Design review of a minibinder against a bacterial CopG family transcriptional regulator

The starting design is a 90-residue minibinder that rests its first and third helices against a bacterial CopG family transcriptional regulator. Nothing here is measured: structures and binding outcomes alike are computational predictions.

Target sequence: MPIKKEKLRLAAITILVKDRQKHSADVNRILTENGHLIMARLGVNVQRHCVSNCTAMIVVAVEGTARNIAKITKQLNGLYGIAAKASVFA

Starting design: DLEKRQRKLMKKFVDKFIAMDDAFDKFLDNQQSKKLAKELRKEMKKARKLFLKVEKELKKVEDPELKEMFIMLIEDFKELYEQAETVLNQ

Predicted starting complex, target first:
């Protein structure tokens, strides 16, 4: 019997977090739950002059099937104040 | 908005694709279970209905990121579906 065979793909998921003090915990939870697919977490924009409603940007490198990448992106976009976009590279 | 409808279709397909994937994993763990085989076939039928819509819609997708995701999801679905059929039929 064949072993379940899957094509793994590399992607960068860019995550924009509105009001980072309020919403970053939900993003971190989803990233932790999917940690087995995440290879690296790159950069969080820190706005030193921002006092309220500050935006952060997180980029994560993931390796997974197309459905894995689509699921993570859907989970992130389901959060209030979060926009996530996946870029899949060949 | 055509793109919004296409993204909604993709999300529905991903949900059913994942449900089929989960049913396949359960069947692989207990391949003697007629109940699990029946559930897998049920989820395959549901997912295939959405797959056909996604495959037809691909020609209309103009956004390059969305089009690439459609192509990759279609490719991955065809492979997983074939593997599930093979295991179900011995």
């Amino acid at each position: 019997m064949p072993i379940k065979k899957e094509k793994l793909r590399l992607a960068a998921i860019t995550i924009l977090v509105k009001d980072r003090q309020k919403h970053s915990a939900d993003v971190n939870r989803i990233l932790t739950e999917n940690g087995h697919l995440i290879m690296a977490r790159l950069g969080v924009n820190v706005q030193r002059h921002c006092v309220s409603n500050c935006t952060a940007m997180i980029v994560v490198a993931v390796e997974g099937t197309a459905r894995n990448i689509a699921k993570i992106t859907k989970q992130l976009n389901g959060l209030y104040g979060i926009a996530a976009k996946a870029s899949v590279f060949a | 908005d055509l793109e919004k409808r296409q993204r909604k279709l993709m999300k529905k397909f991903v949900d059913k694709f994942i449900a089929m994937d989960d049913a396949f994993d359960k069947f692989l763990d207990n391949q003697q279970s007629k109940k699990l085989a029946k559930e897998l076939r049920k989820e395959m039928k549901k997912a295939r209905k959405l797959f056909l819509k996604v495959e037809k819609e691909l020609k209309k997708v103009e956004d390059p990121e969305l089009k690439e995701m459609f192509i990759m999801l279609i490719e991955d679905f065809k492979e997983l579906y074939e593997q599930a059929e093979t295991v179900l039929n011995q």

On binder helix 1, V14, F17 and I18 lie against the target helix bearing R67, A70 and K71, while D15, D21 and D25 form salt bridges among target K74, R67 and K4. On binder helix 3, M72 meets target strand residues R9 and V88, L73 meets target A66 and R67, and E75 and D76 pair with target R9.

1. Trial M69V: binding to the target drops sharply, per model. Binder M69, on helix 3, only grazes target A66, I69 and V88, yet with valine the binder has no reliable pose. A long, flexible methionine may reach into this nonpolar patch where a short, branched valine cannot, and valine is also less suited to a helix. The starting design remains the current lead.

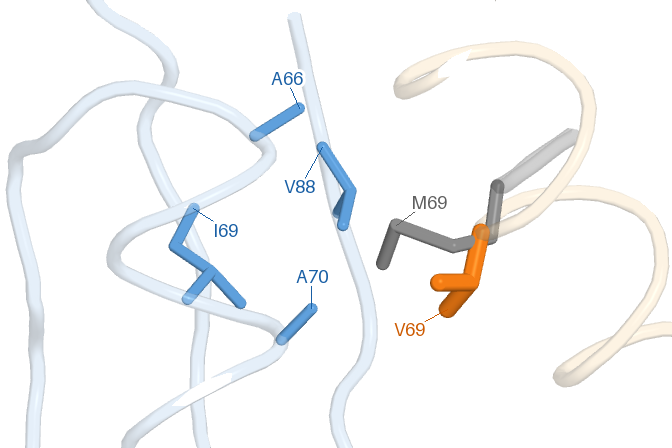
M69V beside target A66, I69, A70 and V88, with the old side chain gray, the new one orange and target residues blue. Dashes in these pictures mark polar contacts in a single prediction; the description keeps to bonds found in a majority of the models.

2. For the K11N variant, predicted affinity rises greatly relative to the current lead. On binder helix 1, the lysine hardly meets target K74, whereas the asparagine settles against it. Removing a positive charge beside a target lysine plausibly relieves repulsion. The gain comes despite the loss of binder D76's hydrogen bond to the backbone of target A66. K11N is carried forward.

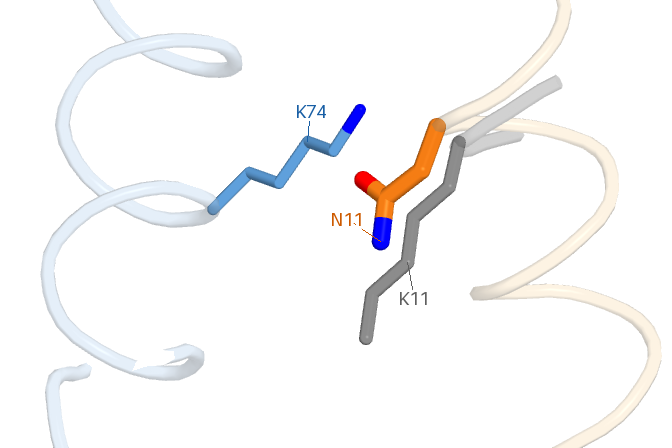
K11N beside target K74.

3. The binder is altered by V14I+F17Y+M72A, and its modelled grip is loosened considerably. On helix 1, I14 keeps target A70 but loses K71, and Y17 lies against target R67 as the phenylalanine does. On helix 3, A72 keeps target R9 but no longer reaches V88. New packing by binder D21 on target R67, and by binder M69 on target A70 and V88, does not compensate. Lost bulk at position 72 is a plausible cause, though no swap is isolated. None is kept.

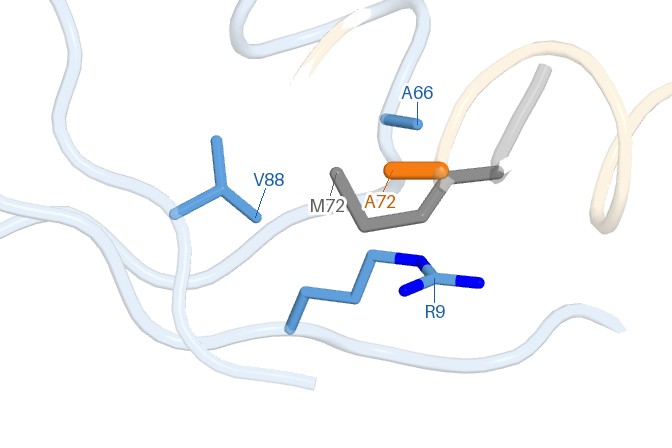
M72A with target R9, A66 and V88.

4. Evaluated next, N11Y+M72H+L73F is predicted to bind far more weakly than the current lead. Before the swaps, binder N11 contacts target K74, M72 contacts target R9 and V88, and L73 contacts target A66 and R67. The variant cannot be placed with confidence, so its contacts are unknown. The rigid rings may crowd these sites, but their effects cannot be separated. The current lead stands.

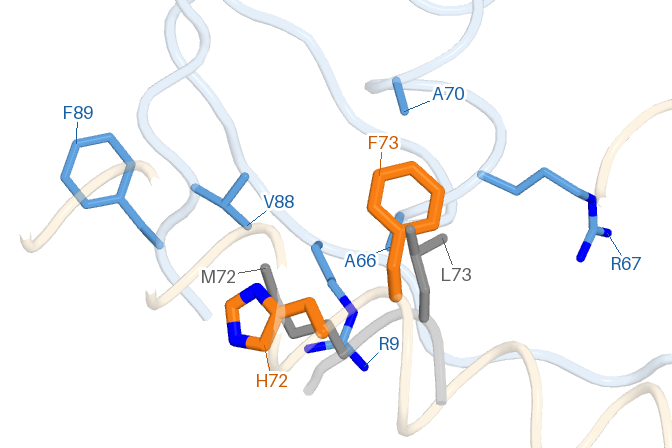
M72H+L73F with target R9, A66, R67, A70, V88 and F89.

5. For the binder carrying E65D+E68Q+M72L, the computed association is favored over the current lead. All three swaps lie on helix 3. Binder E65 only skims target K85, A86 and S87, while the shorter D65 rests on S87 and hydrogen-bonds to it. Binder Q68 brushes target V88, F89 and A90, where E68 has no lasting contact. Binder L72 keeps target R9 and V88 and adds A90. Elsewhere, binder M69 gains packing on target A70 and V88, and binder V87 on target P2. The helix seems to seat more closely, with the credit belonging to the set. All three swaps join K11N in the current lead.

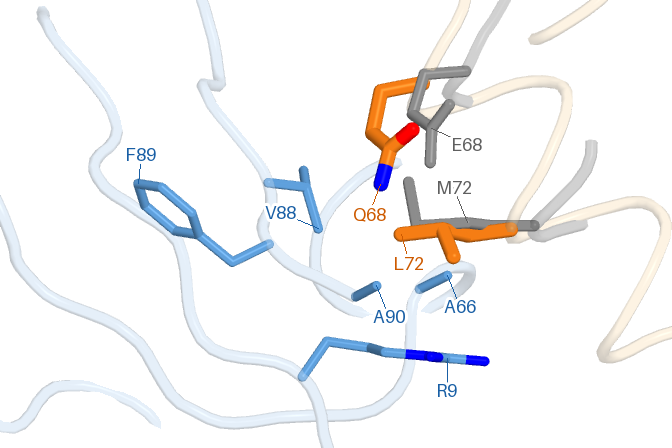
M72L+E68Q with target R9, A66, V88, F89 and A90.

6. In this binder, D21S does not appreciably alter predicted binding. Binder D21, on helix 1, forms salt bridges with target K4 and R67 but sits near the like charge of target E6. Serine hydrogen-bonds to both basic residues and adds a backbone hydrogen bond with K4. These bonds, with relief from E6, may offset the lost charge pairing. D21 stays.

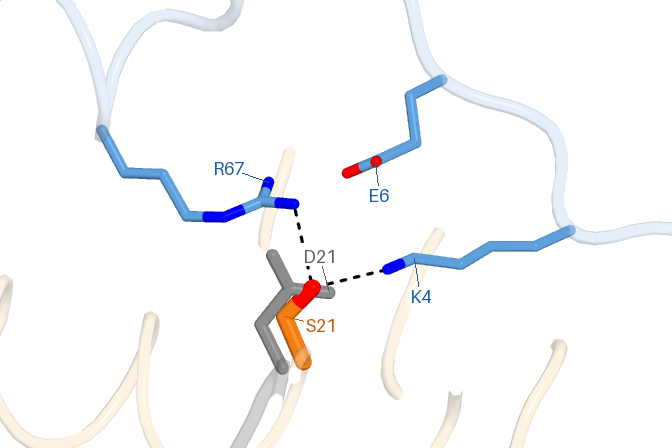
D21S with target K4, E6 and R67.

7. Trial L73F+E79R+V87M: binding drops steeply, per model. In the current lead these helix 3 positions all touch the target: L73 at target A66 and R67, E79 through a salt bridge to target K7, and V87 at target P2. The variant has no dependable pose. Arginine could repel K7, and L73F also appears in trial 4, which raises suspicion of the larger ring without isolating it. The swaps are dropped.

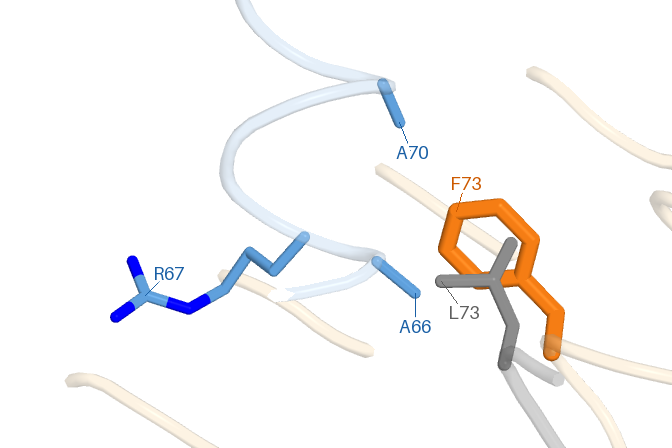
L73F with target A66, R67 and A70.

8. For the D15L variant, predicted affinity stays about level. Binder helix 1 gives up its salt bridge to target K74, and the leucine finds no steady partner. The bridge apparently adds little, as is common when water competes for surface charges. D15 stays.

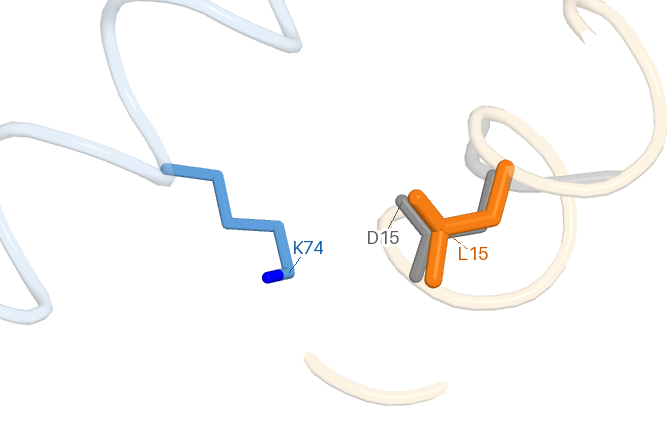
D15L beside target K74.

9. The binder is altered by E79M, and its expected grip is kept much as it is. On helix 3, the salt bridge to target K7 gives way to a glancing contact with target K5. This charge pair also looks dispensable on its own. The current lead is unchanged.

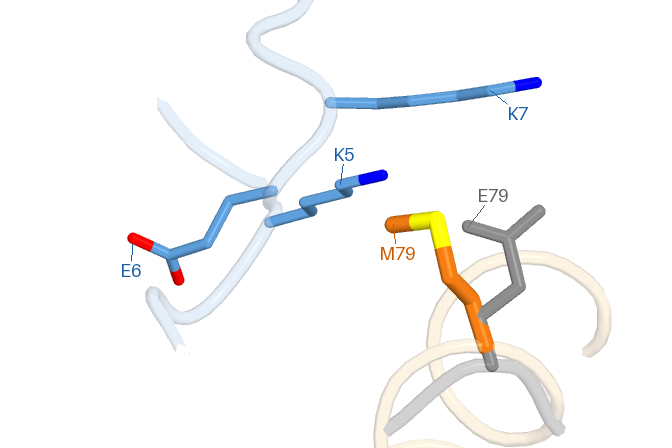
E79M with target K5, E6 and K7.

10. On evaluation, N11L+E75K+L80I is predicted to bind more weakly than the current lead. Binder L11 still meets target K74 and I80 still meets target K4, although binder V14 loses target K71. The clearest change is on helix 3, where E75's salt bridges to target K7 and R9 are replaced by a lysine close to R9. That repulsion is a likely contributor, though the other swaps may share the cost. None is retained.

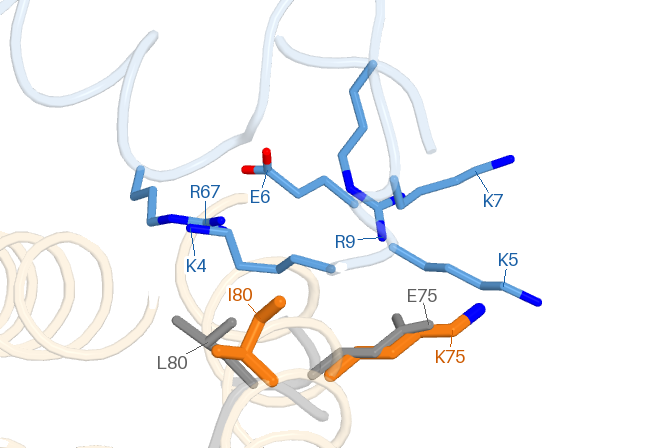
L80I+E75K with target K4, K5, E6, K7, R9 and R67.

11. For the binder carrying E79Y, the modelled association is on par with the current lead. The tyrosine trades the salt bridge to target K7 for packing on target loop residues K5 and E6 and a hydrogen bond to the K5 backbone. Binder Q83 loses its own hold on K5, and binder E75 loses K7. In return, binder D15 pairs with target K71, M69 reaches target I69, and D76 regains the target A66 backbone. Gains and losses appear to cancel, and E79 stays.

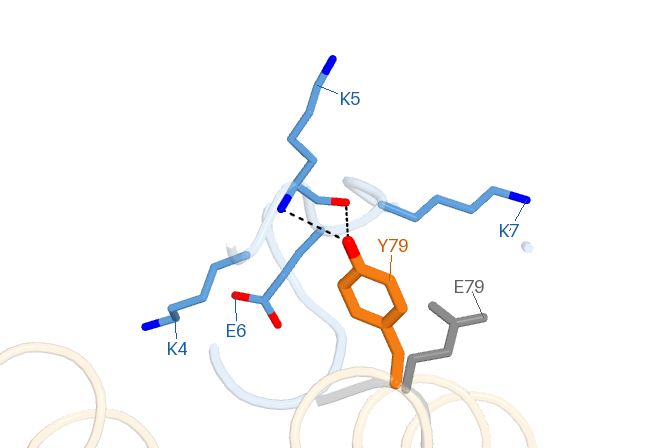
E79Y with target K4, K5, E6 and K7.

12. In this binder, L72P+E75Q+E79Y reduces predicted binding. Binder P72 touches target R9 and A66 but gives up V88 and A90. Binder Q75 offers a hydrogen bond to target R9 in place of salt bridges to K7 and R9, and Y79 again takes over target K5 from Q83. Binder D65 gains a salt bridge to target K85, and binder M69 and L73 gain target I69 and A70, respectively. Since E79Y alone is neutral, the cost probably lies in proline disturbing helix 3 and its packing, the lost charge at 75, or both. The current lead stands.

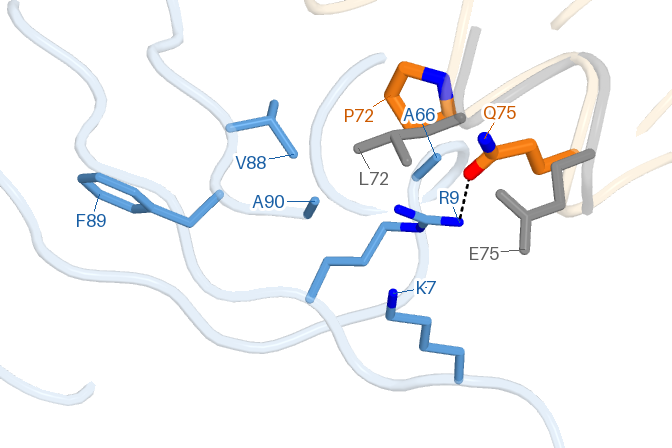
L72P+E75Q with target K7, R9, A66, V88, F89 and A90.

13. Trial D63E: binding holds steady, per model. This binder loop position makes no sustained target contact with either acid, so a longer side chain of the same charge presumably has little to act on. D63 stays.

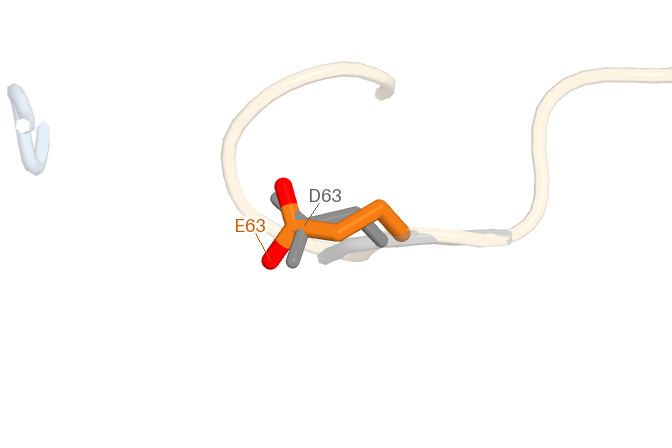
D63E, with no target residue near enough to be drawn.

14. For the V87A variant, computed affinity stays roughly level. Near the end of binder helix 3, alanine still contacts target P2, as valine does. Binder L28 now also reaches P2, and binder D15 gains a salt bridge to target K71. A small side chain seems sufficient here, but the swap is not carried forward.

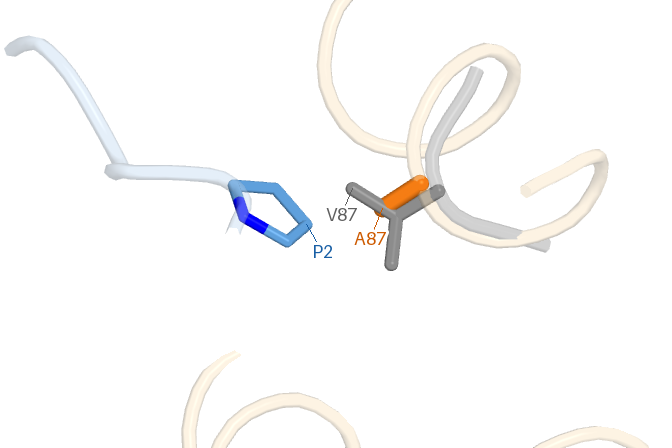
V87A beside target P2.

15. The binder is altered by D15N+D21N+Q90M, and its predicted grip is greatly loosened. The swaps remove the helix 1 acids that pair with target K74, K4 and R67, and replace the terminal glutamine that grazes target P2. No trustworthy pose results. Each acid can be replaced singly, as D15L and D21S show, so losing both charges may be too much against this basic surface. Asparagine itself or M90 could also be responsible, and the contacts do not settle it. None is kept.

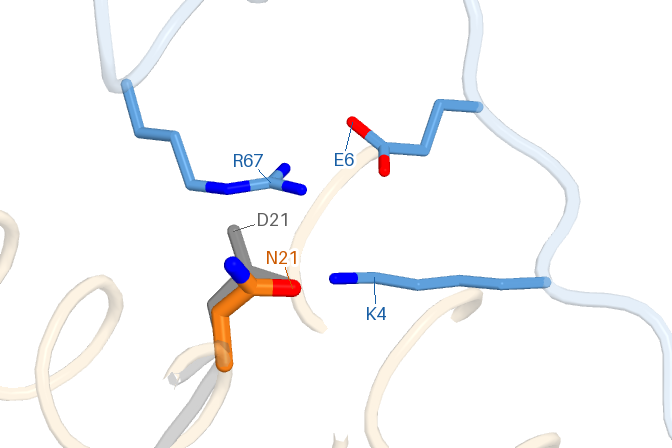
D21N, laid onto the earlier design's pose, with target K4, E6 and R67.

16. When evaluated, D15E is predicted to bind about as strongly as the current lead. The longer acid on helix 1 keeps the charge but loses the salt bridge to target K74, and binder V87 slips off target P2. As with D15L, that bridge appears to matter little. D15 stays.

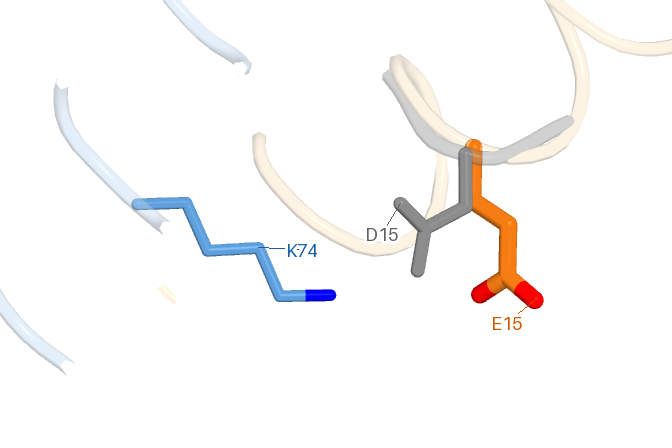
D15E beside target K74.

The best design overall is the one from trial 5, carrying K11N+E65D+E68Q+M72L. It is predicted to bind far better than the start, and its interface is modelled with confidence.

Final design: DLEKRQRKLMNKFVDKFIAMDDAFDKFLDNQQSKKLAKELRKEMKKARKLFLKVEKELKKVEDPDLKQMFILLIEDFKELYEQAETVLNQ

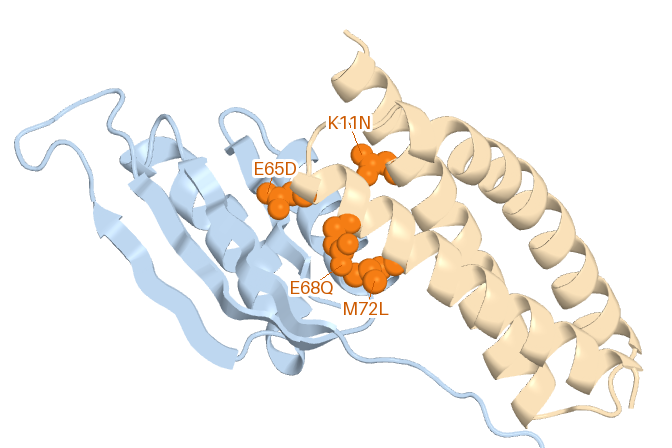
The whole final complex, with the target pale blue, the binder pale orange and the side chains that differ from the start as orange spheres.

Against this target, the predictions favor a nonpolar center on binder helix 3: methionine at 69 against target A66, A70 and V88, leucine at 72 against target R9, V88 and A90, and leucine at 73 against target A66 and R67. Valine at 69 is the clearest thing to avoid. Alanine, histidine or proline at 72 and phenylalanine at 73 are suspect, though seen only in combinations. Aspartate at 65, bonding to target S87, and glutamine at 68 are favored as a set with L72.

On helix 1, the favored design lays V14, F17 and I18 along the target helix and F24 and L28 against target K4, with neutral asparagine strongly preferred to lysine at 11. Binder acids at 21, 25, 75 and 76 complement the target's lysines and arginines. Positions 15, 21 and 79 can each give up their charge singly, and 63 and 87 tolerate the modest swaps tried alone. The predictions favor keeping this face acidic overall, avoiding the loss of several acids at once, and keeping positive side chains away from target K74 and probably from K7 and R9.